# A nanobody against a Sporolactobacillus DUF771 protein

The starting design is a 119-residue nanobody set against a DUF771 domain-containing protein from Sporolactobacillus.

Target sequence: MEQDKTFWNFKDLEQHTGYKYLWLTRNILFRPEWRKKLDADNGGPVFYPRRPGQRWKFIAEPMEQFLKDNFKDLFREAG

Starting nanobody: QVQLQESGGGLVQAGGSLRLSCAASGTTGSPAIDGWYRQAPGKQREWVAGIFSSGLTAYADFVKGRFTISRDNAKNTVFLQMNSLKPEDTAVYYCNRRDSSGSPGGIPWGKGTQVTVSS

Structure prediction before any mutation:
Amino acid sequence: MEQDKTFWNFKDLEQHTGYKYLWLTRNILFRPEWRKKLDADNGGPVFYPRRPGQRWKFIAEPMEQFLKDNFKDLFREAG
Amino acid sequence: QVQLQESGGGLVQAGGSLRLSCAASGTTGSPAIDGWYRQAPGKQREWVAGIFSSGLTAYADFVKGRFTISRDNAKNTVFLQMNSLKPEDTAVYYCNRRDSSGSPGGIPWGKGTQVTVSS
């Protein structure tokens, strides 16, 4: 079944970035400095689950653009 | 253990082009991220370009369409095609690779490859 390119689920984000759920949530999605930009409630591309059982949803194009625009800061080199 | 070897640097006139290569050994397939970085004397190492496992690419603002990062998975090699080079691009260029863990103590930096752009 062909996947909707307009929206990503979390597996899509994992495949595009190469990182897994725990890393992405701890280092990006739940960091306050990034969440302010990412949350759809603030105009961003990410629909955060608000209740147990709700799924993550990402607007694909602006999420890709966010990853590109902030690549350096999201994946900062050690030392 | 993964090791990275940069090559392809040299002396080139402003406006010229170079193609850098980063050969990885001791690993298979695509990592989470490959990146190119550069360091001029007396300056901090700065990110130049990155490529995700999906093939999505990202560039620093100063690149302004002049450089292209790419990857050949069959050769386990990452490239940086640098066009319209300027004297301010003079630096040692390094590649680096991050796995899915994102560990800061991942792969050691290599020796890099010198790029010198004459005016």
């Amino acid at each position: 079944m062909e996947q909707d390119k307009t929206f990503w689920n979390f597996k899509d984000l994992e495949q595009h970035t190469g990182y897994k759920y725990l890393w992405l949530t701890r280092n990006i999605l739940f960091r306050p400095e990034w969440r302010k930009k990412l949350d759809a409630d603030n105009g961003g591309p990410v629909f955060y689950p608000r209740r147990p059982g709700q799924r993550w949803k990402f607007i694909a194009e602006p999420m890709e653009q966010f990853l590109k625009d902030n690549f350096k800061d999201l994946f900062r080199e050690a030392g | 253990q993964v090791q990275l070897q940069e090559s392809g640097g040299g002396l080139v006139q402003a406006g010229g082009s170079l193609r850098l290569s980063c050969a990885a050994s001791g690993t298979t397939g695509s990592p989470a991220i490959d990146g190119w970085y550069r360091q001029a004397p007396g300056k901090q190492r700065e990110w130049v370009a990155g490529i995700f496992s999906s093939g999505l690419t990202a560039y620093a603002d100063f690149v302004k369409g002049r450089f292209t990062i790419s990857r050949d998975n069959a050769k386990n090699t990452v490239f940086l095609q640098m066009n319209s080079l300027k004297p301010e691009d003079t630096a040692v260029y390094y590649c680096n690779r991050r796995d899915s863990s994102g560990s800061p103590g991942g792969i050691p930096w290599g020796k890099g490859t010198q790029v010198t752009v004459s005016s």

Numbering is sequential along each chain and follows no antibody scheme. All structures and binding outcomes here are computed predictions, not measurements.

The binder's I33 in CDR1 and F52 in CDR2 both rest on the target's F71 and F75, while binder W47, L56 and A58 line the target helix from E64 to K72. Binder S53 and S54 hydrogen-bond to the target backbone around H16. In CDR3, R98 lies against target F75 and hydrogen-bonds to the backbone of target R76. Each step mutates the current lead, meaning the best binder design so far.

## The CDR2 and CDR3 loops

Does L56I together with R98H damage binding to the target? It does; predicted binding suffers. The original L56 touches target E64 and K68, and R98 holds target F75 and R76, but the variant cannot be placed reliably. This step alone cannot assign blame to either mutation, and the starting design remains the lead.

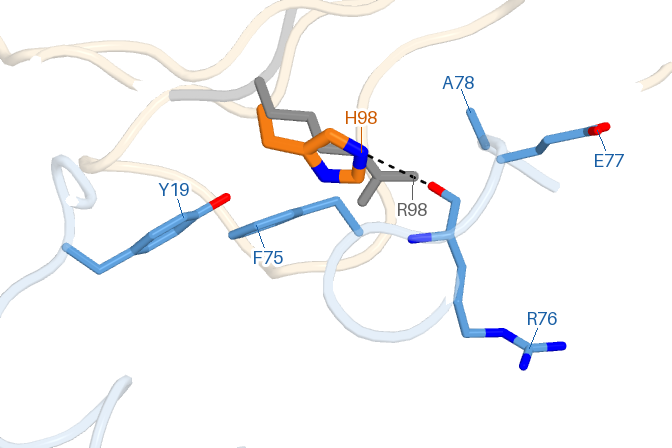
R98H near target Y19, F75, R76 and E77, with the old side chain gray, the new one orange and target residues blue. These views use one predicted model apiece and draw its polar contacts as dashes; the text counts only contacts that most of the models share.

Could you tell me whether S101D makes this a weaker binder? Not weaker, just about equivalent in the prediction. Neither serine nor aspartate at this CDR3 position keeps a steady contact with the target, which probably explains why the added charge matters little. The mutation is not kept.

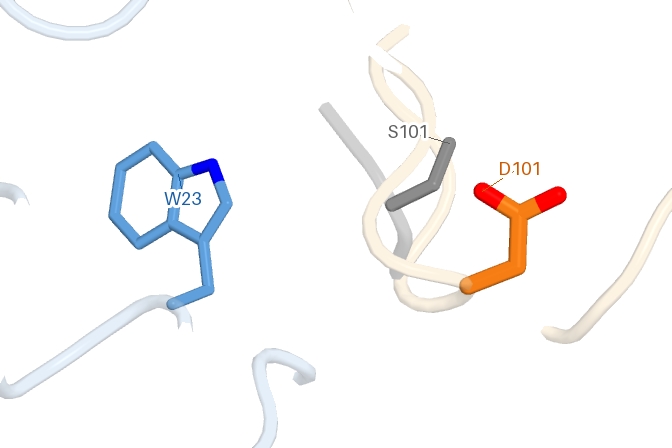
S101D, shown with target W23.

Does binding rise after F52L? Yes, it is predicted to rise. Leucine keeps phenylalanine's contacts with target T17, F71 and F75, giving up target L67. Binder L56 also gains contact with target F71, while binder A32 leaves target G18. A smaller hydrophobic side chain may let CDR2 settle more comfortably against the aromatic rings. This variant becomes the current lead.

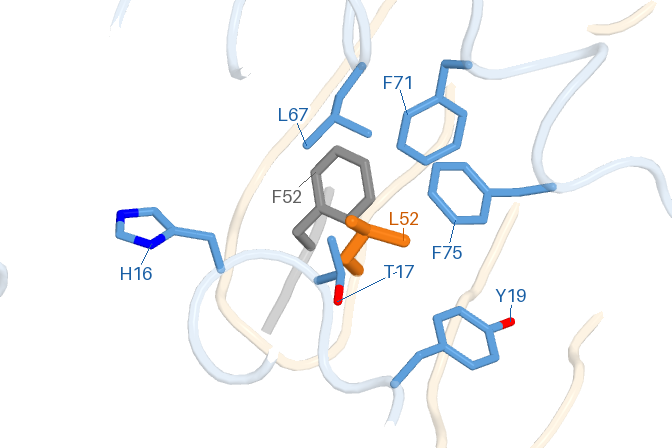
F52L among target T17, L67, F71 and F75.

Does L52F with R98E hurt binding? Yes, it hurts predicted binding badly, and no dependable pose emerges. The first mutation undoes the previous gain. The second reverses the charge of a side chain that bonds to the backbone of target R76, and glutamate might also be repelled by nearby target E77. Both are dropped.

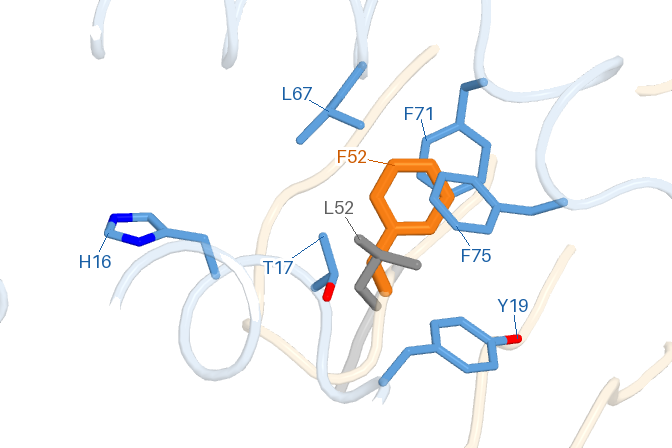
L52F laid onto the earlier design's pose, near target T17, L67, F71 and F75.

## Around the target's F71 and F75

Should I expect G50T to leave binding intact, or change it? Expect a change, much for the worse. Binder G50 in CDR2 only grazes target F71, yet with threonine there the complex has no trustworthy arrangement. Glycine probably leaves room for the target's ring, which a branched side chain would crowd. G50 stays.

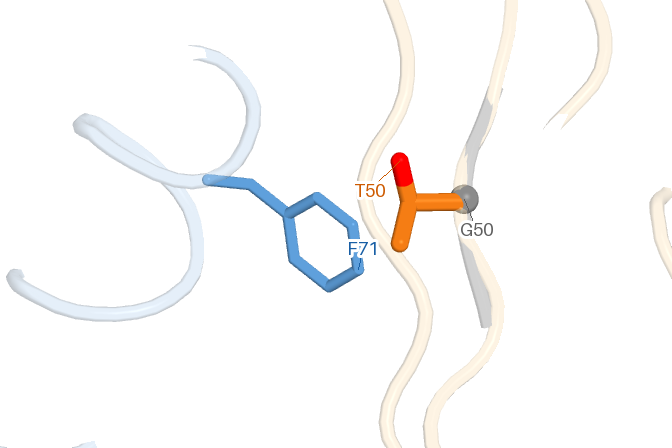
G50T laid onto the earlier design's pose, beside target F71.

Does R98M on its own damage binding? It does; modelled binding suffers severely. Arginine hydrogen-bonds to the backbone of target R76, whereas the methionine variant has no reliable placement. Methionine is long and flexible but lacks arginine's charge and hydrogen-bond donors, suggesting that this position needs polar chemistry. The lead is unchanged.

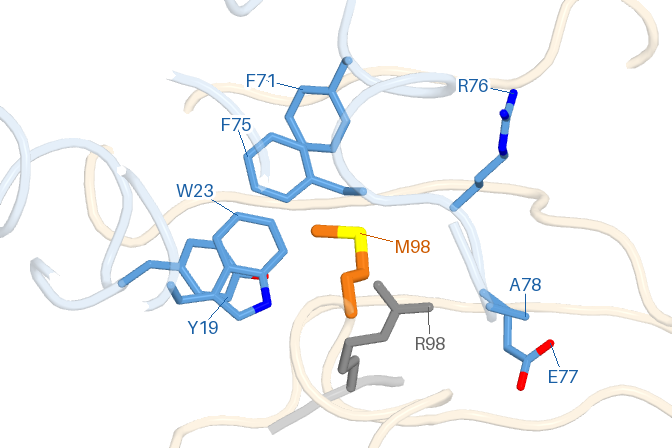
R98M with target Y19, W23, F75, R76 and E77.

Might I33Y with S53N make this a weaker binder? Yes, a weaker one by prediction. Tyrosine rests on target F71 and F75 as isoleucine does, and asparagine, like serine in the current lead, only brushes target T17 and G18. Binder A58 loses contact with target K68, but these small differences do not clearly explain the decline. Neither mutation is kept.

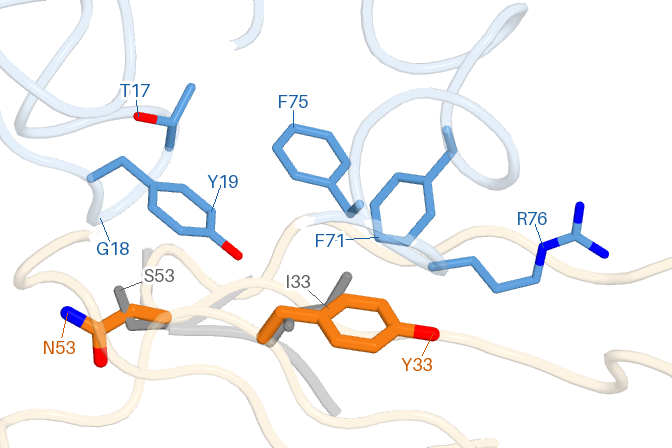
I33Y and S53N with target T17, G18, F71 and F75.

Does binding rise after L52F and R98H? No, the computed binding falls sharply. The lead's contacts, from L52 to target T17, F71 and F75 and from R98 to target R76, give way to an uncertain pose. This variant is simply the starting design plus R98H, so histidine appears poorly tolerated in that setting. It is discarded.

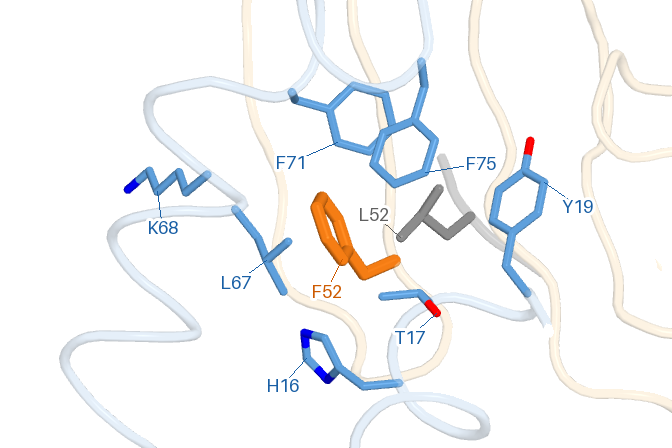
L52F beside target T17, L67, K68, F71 and F75.

Does L52I with R98L hurt binding? Yes, the predicted harm is large, and the variant finds no convincing fit. Isoleucine branches closer to the backbone than leucine and may sit differently on target F71 and F75. Leucine at binder position 98 cannot supply arginine's hydrogen bond, echoing R98M, though the two effects cannot be separated. The lead stands.

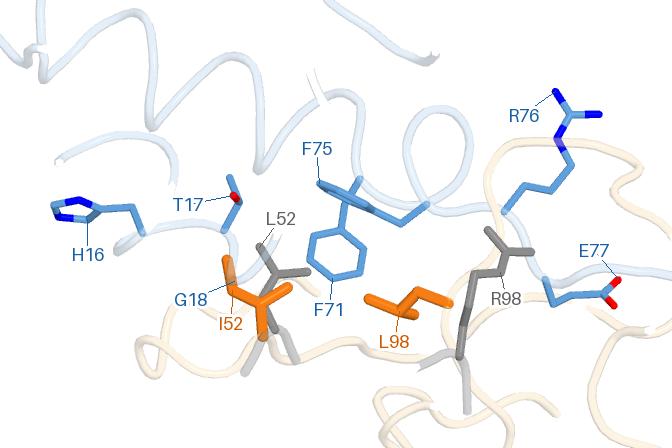
R98L and L52I laid onto the earlier design's pose, with target T17, F71, F75 and R76.

Should I expect I33M to preserve binding as it is, or change it? Expect a change for the better. Both side chains lie on target F71 and F75, but unbranched methionine may adapt more easily to the rings. Elsewhere, binder S54 gains contact with target T17, and binder S100 with target Y19. The current lead now carries M33 and L52.

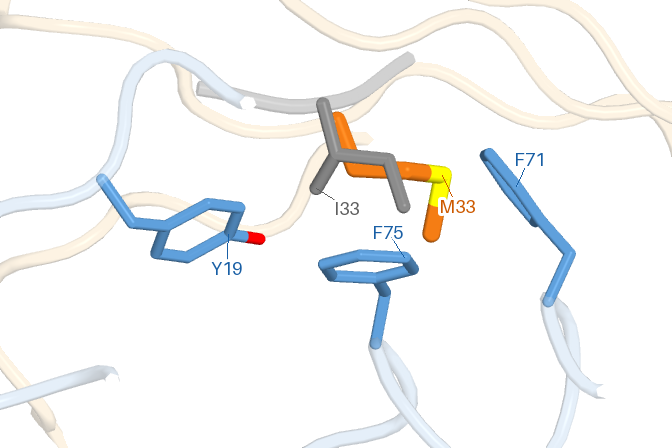
I33M against target Y19, F71 and F75.

## The target's Q15 to W23 stretch and the neighboring helix

Does S54R with L56I damage binding? It does; predicted binding suffers. Serine touches target H16 and T17 and bonds to the H16 backbone. Arginine touches target Q15 and H16, hydrogen-bonding to the former and pairing backbone to backbone with the latter. Isoleucine keeps target E64 and K68 but loses target L67. Binder A32 regains target G18, while binder S100 leaves target Y19. A new hydrogen bond evidently does not guarantee a gain, and the pair is dropped.

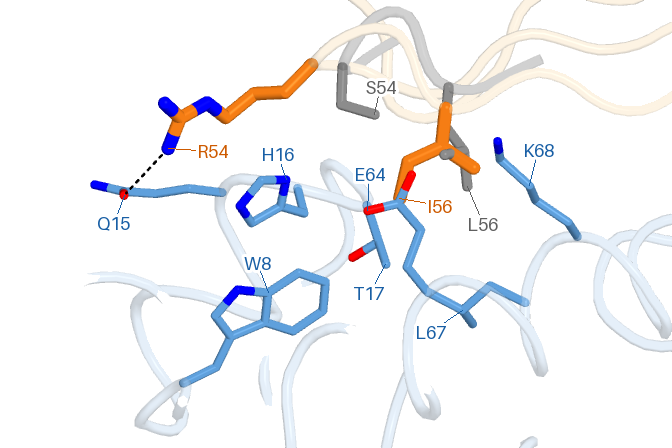
L56I and S54R with target Q15, H16, E64, L67 and K68.

Could you tell me whether G50Y with L52F makes a weaker binder? Yes, it is predicted to be far weaker, with no settled pose. Both mutations put aromatic rings beside target F71, which G50 skims and L52 presses against. Crowding is a plausible cause, consistent with G50T. Neither is carried forward.

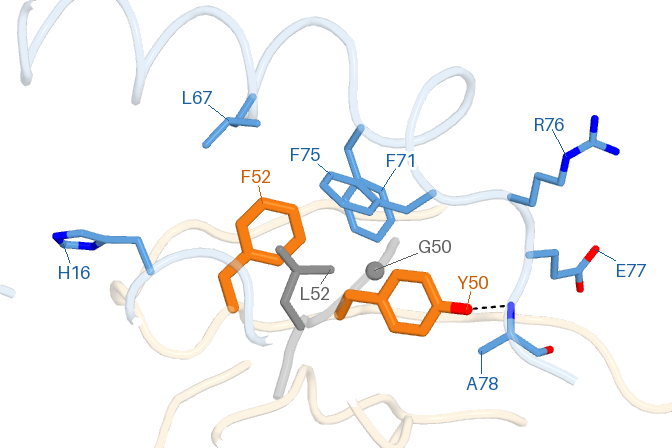
L52F and G50Y near target L67, F71, F75 and E77.

Does binding rise after S54G and R98H? Yes, predicted binding rises greatly, and this becomes the current lead. Glycine gives up serine's packing on target H16 and T17 but bonds to H16 backbone to backbone. R98, by now resting on target E77, gives way to a histidine that lies against target Y19 and W23 and hydrogen-bonds to Y19. Binder M33 gains target Y19 as binder S100 loses it, and binder A32 gains target G18.

Histidine's compact polar ring plausibly suits this aromatic patch. The earlier histidine variants carry I33, F52 and S54, so its value may depend on those positions, and its share of this gain cannot be separated from glycine's.

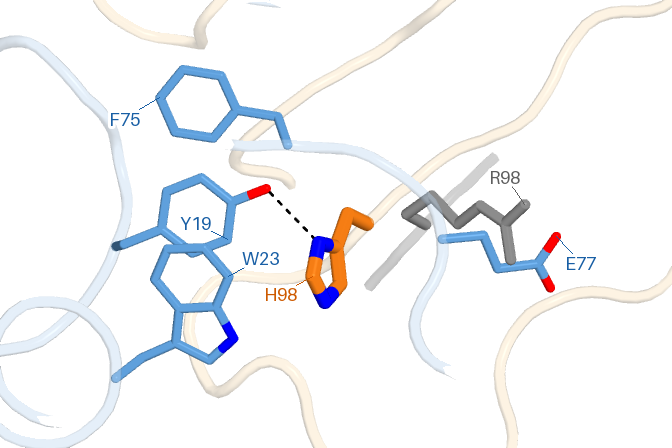
R98H with target Y19, W23, F75 and E77.

Does L52Y with D99L hurt binding? Yes, it hurts modelled binding greatly. Tyrosine keeps leucine's partners and adds packing and a hydrogen bond to the backbone at target L67, but binder L56 loses target F71. That reverses the shift seen with F52L, again suggesting that a ring is too bulky here. Binder position 99 in CDR3 only grazes target Y19 either way, though losing its charge could affect the loop. Both mutations are set aside.

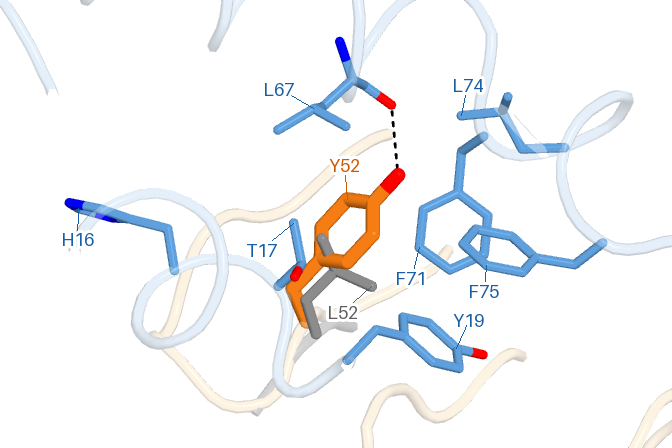
L52Y among target T17, L67, F71 and F75.

Should I expect L56I with R97K to leave binding intact, or change it? Expect a change for the better, and both join the current lead. Isoleucine retains target E64 and K68 while losing target L67 and F71. Neither arginine nor lysine at CDR3 position 97 has a lasting target contact. The contacts do not explain the gain, and since L56I also appears in two poorer variants, it cannot be called helpful on its own.

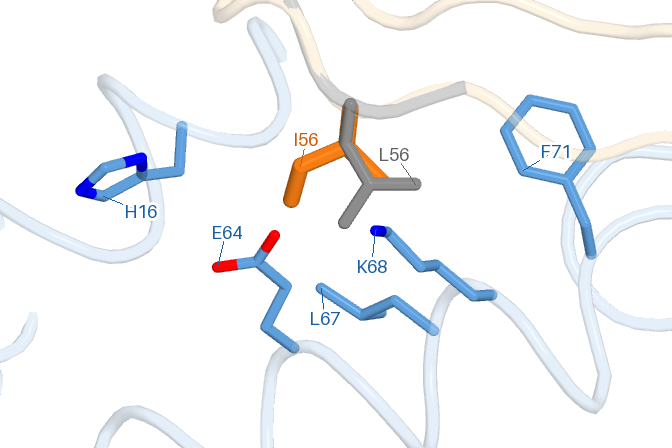
L56I beside target E64, L67, K68 and F71.

Does S101Q damage binding? It doesn't; predicted binding is about stable. Serine and glutamine both merely brush target W23, so, as with S101D, this CDR3 position seems peripheral. Serine is retained.

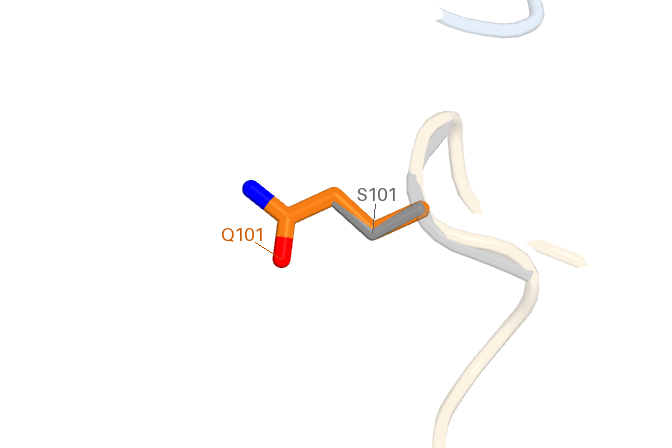
S101Q, with no target residue close enough to be drawn.

## The whole interface

The best design overall carries I33M, F52L, S54G, L56I, R97K and R98H. It is predicted to bind far better than the start, with a confidently modelled interface.

Final nanobody: QVQLQESGGGLVQAGGSLRLSCAASGTTGSPAMDGWYRQAPGKQREWVAGILSGGITAYADFVKGRFTISRDNAKNTVFLQMNSLKPEDTAVYYCNKHDSSGSPGGIPWGKGTQVTVSS

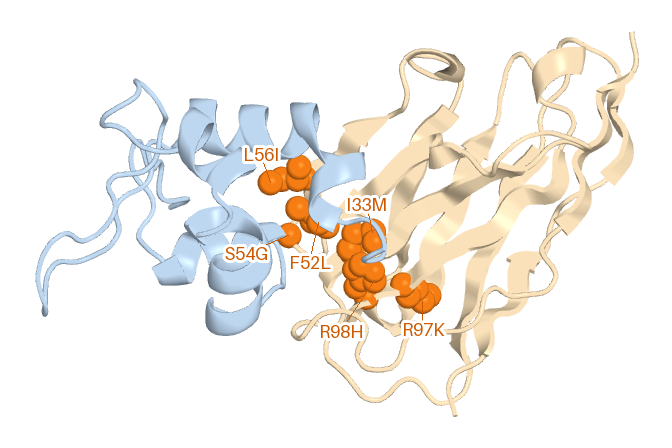
The final complex, with the target pale blue, the binder pale orange and side chains that differ from the start as orange spheres.

The predictions favor a hydrophobic surface fitted around the target's F71 and F75. On the binder, that means flexible methionine at 33 and leucine at 52, supported by W47 and A58, with glycine at 50 apparently leaving room. An aliphatic side chain at binder position 56 covers target E64 and K68.

Around this core, they favor compact residues that make hydrogen bonds. Binder G54 meets the backbone of target H16, and binder S100 that of target K20. In the final model, binder H98 bonds to target Y19 and E77, and binder N96 also bonds to target E77. Histidine at 98 is favored only in the designs that also have M33, L52 and G54.

The predictions argue against added bulk at binder position 50, aromatic rings at 52, and nonpolar or acidic side chains at 98. Tyrosine at 33 and arginine at 54 also warrant caution, although each appears only alongside another mutation.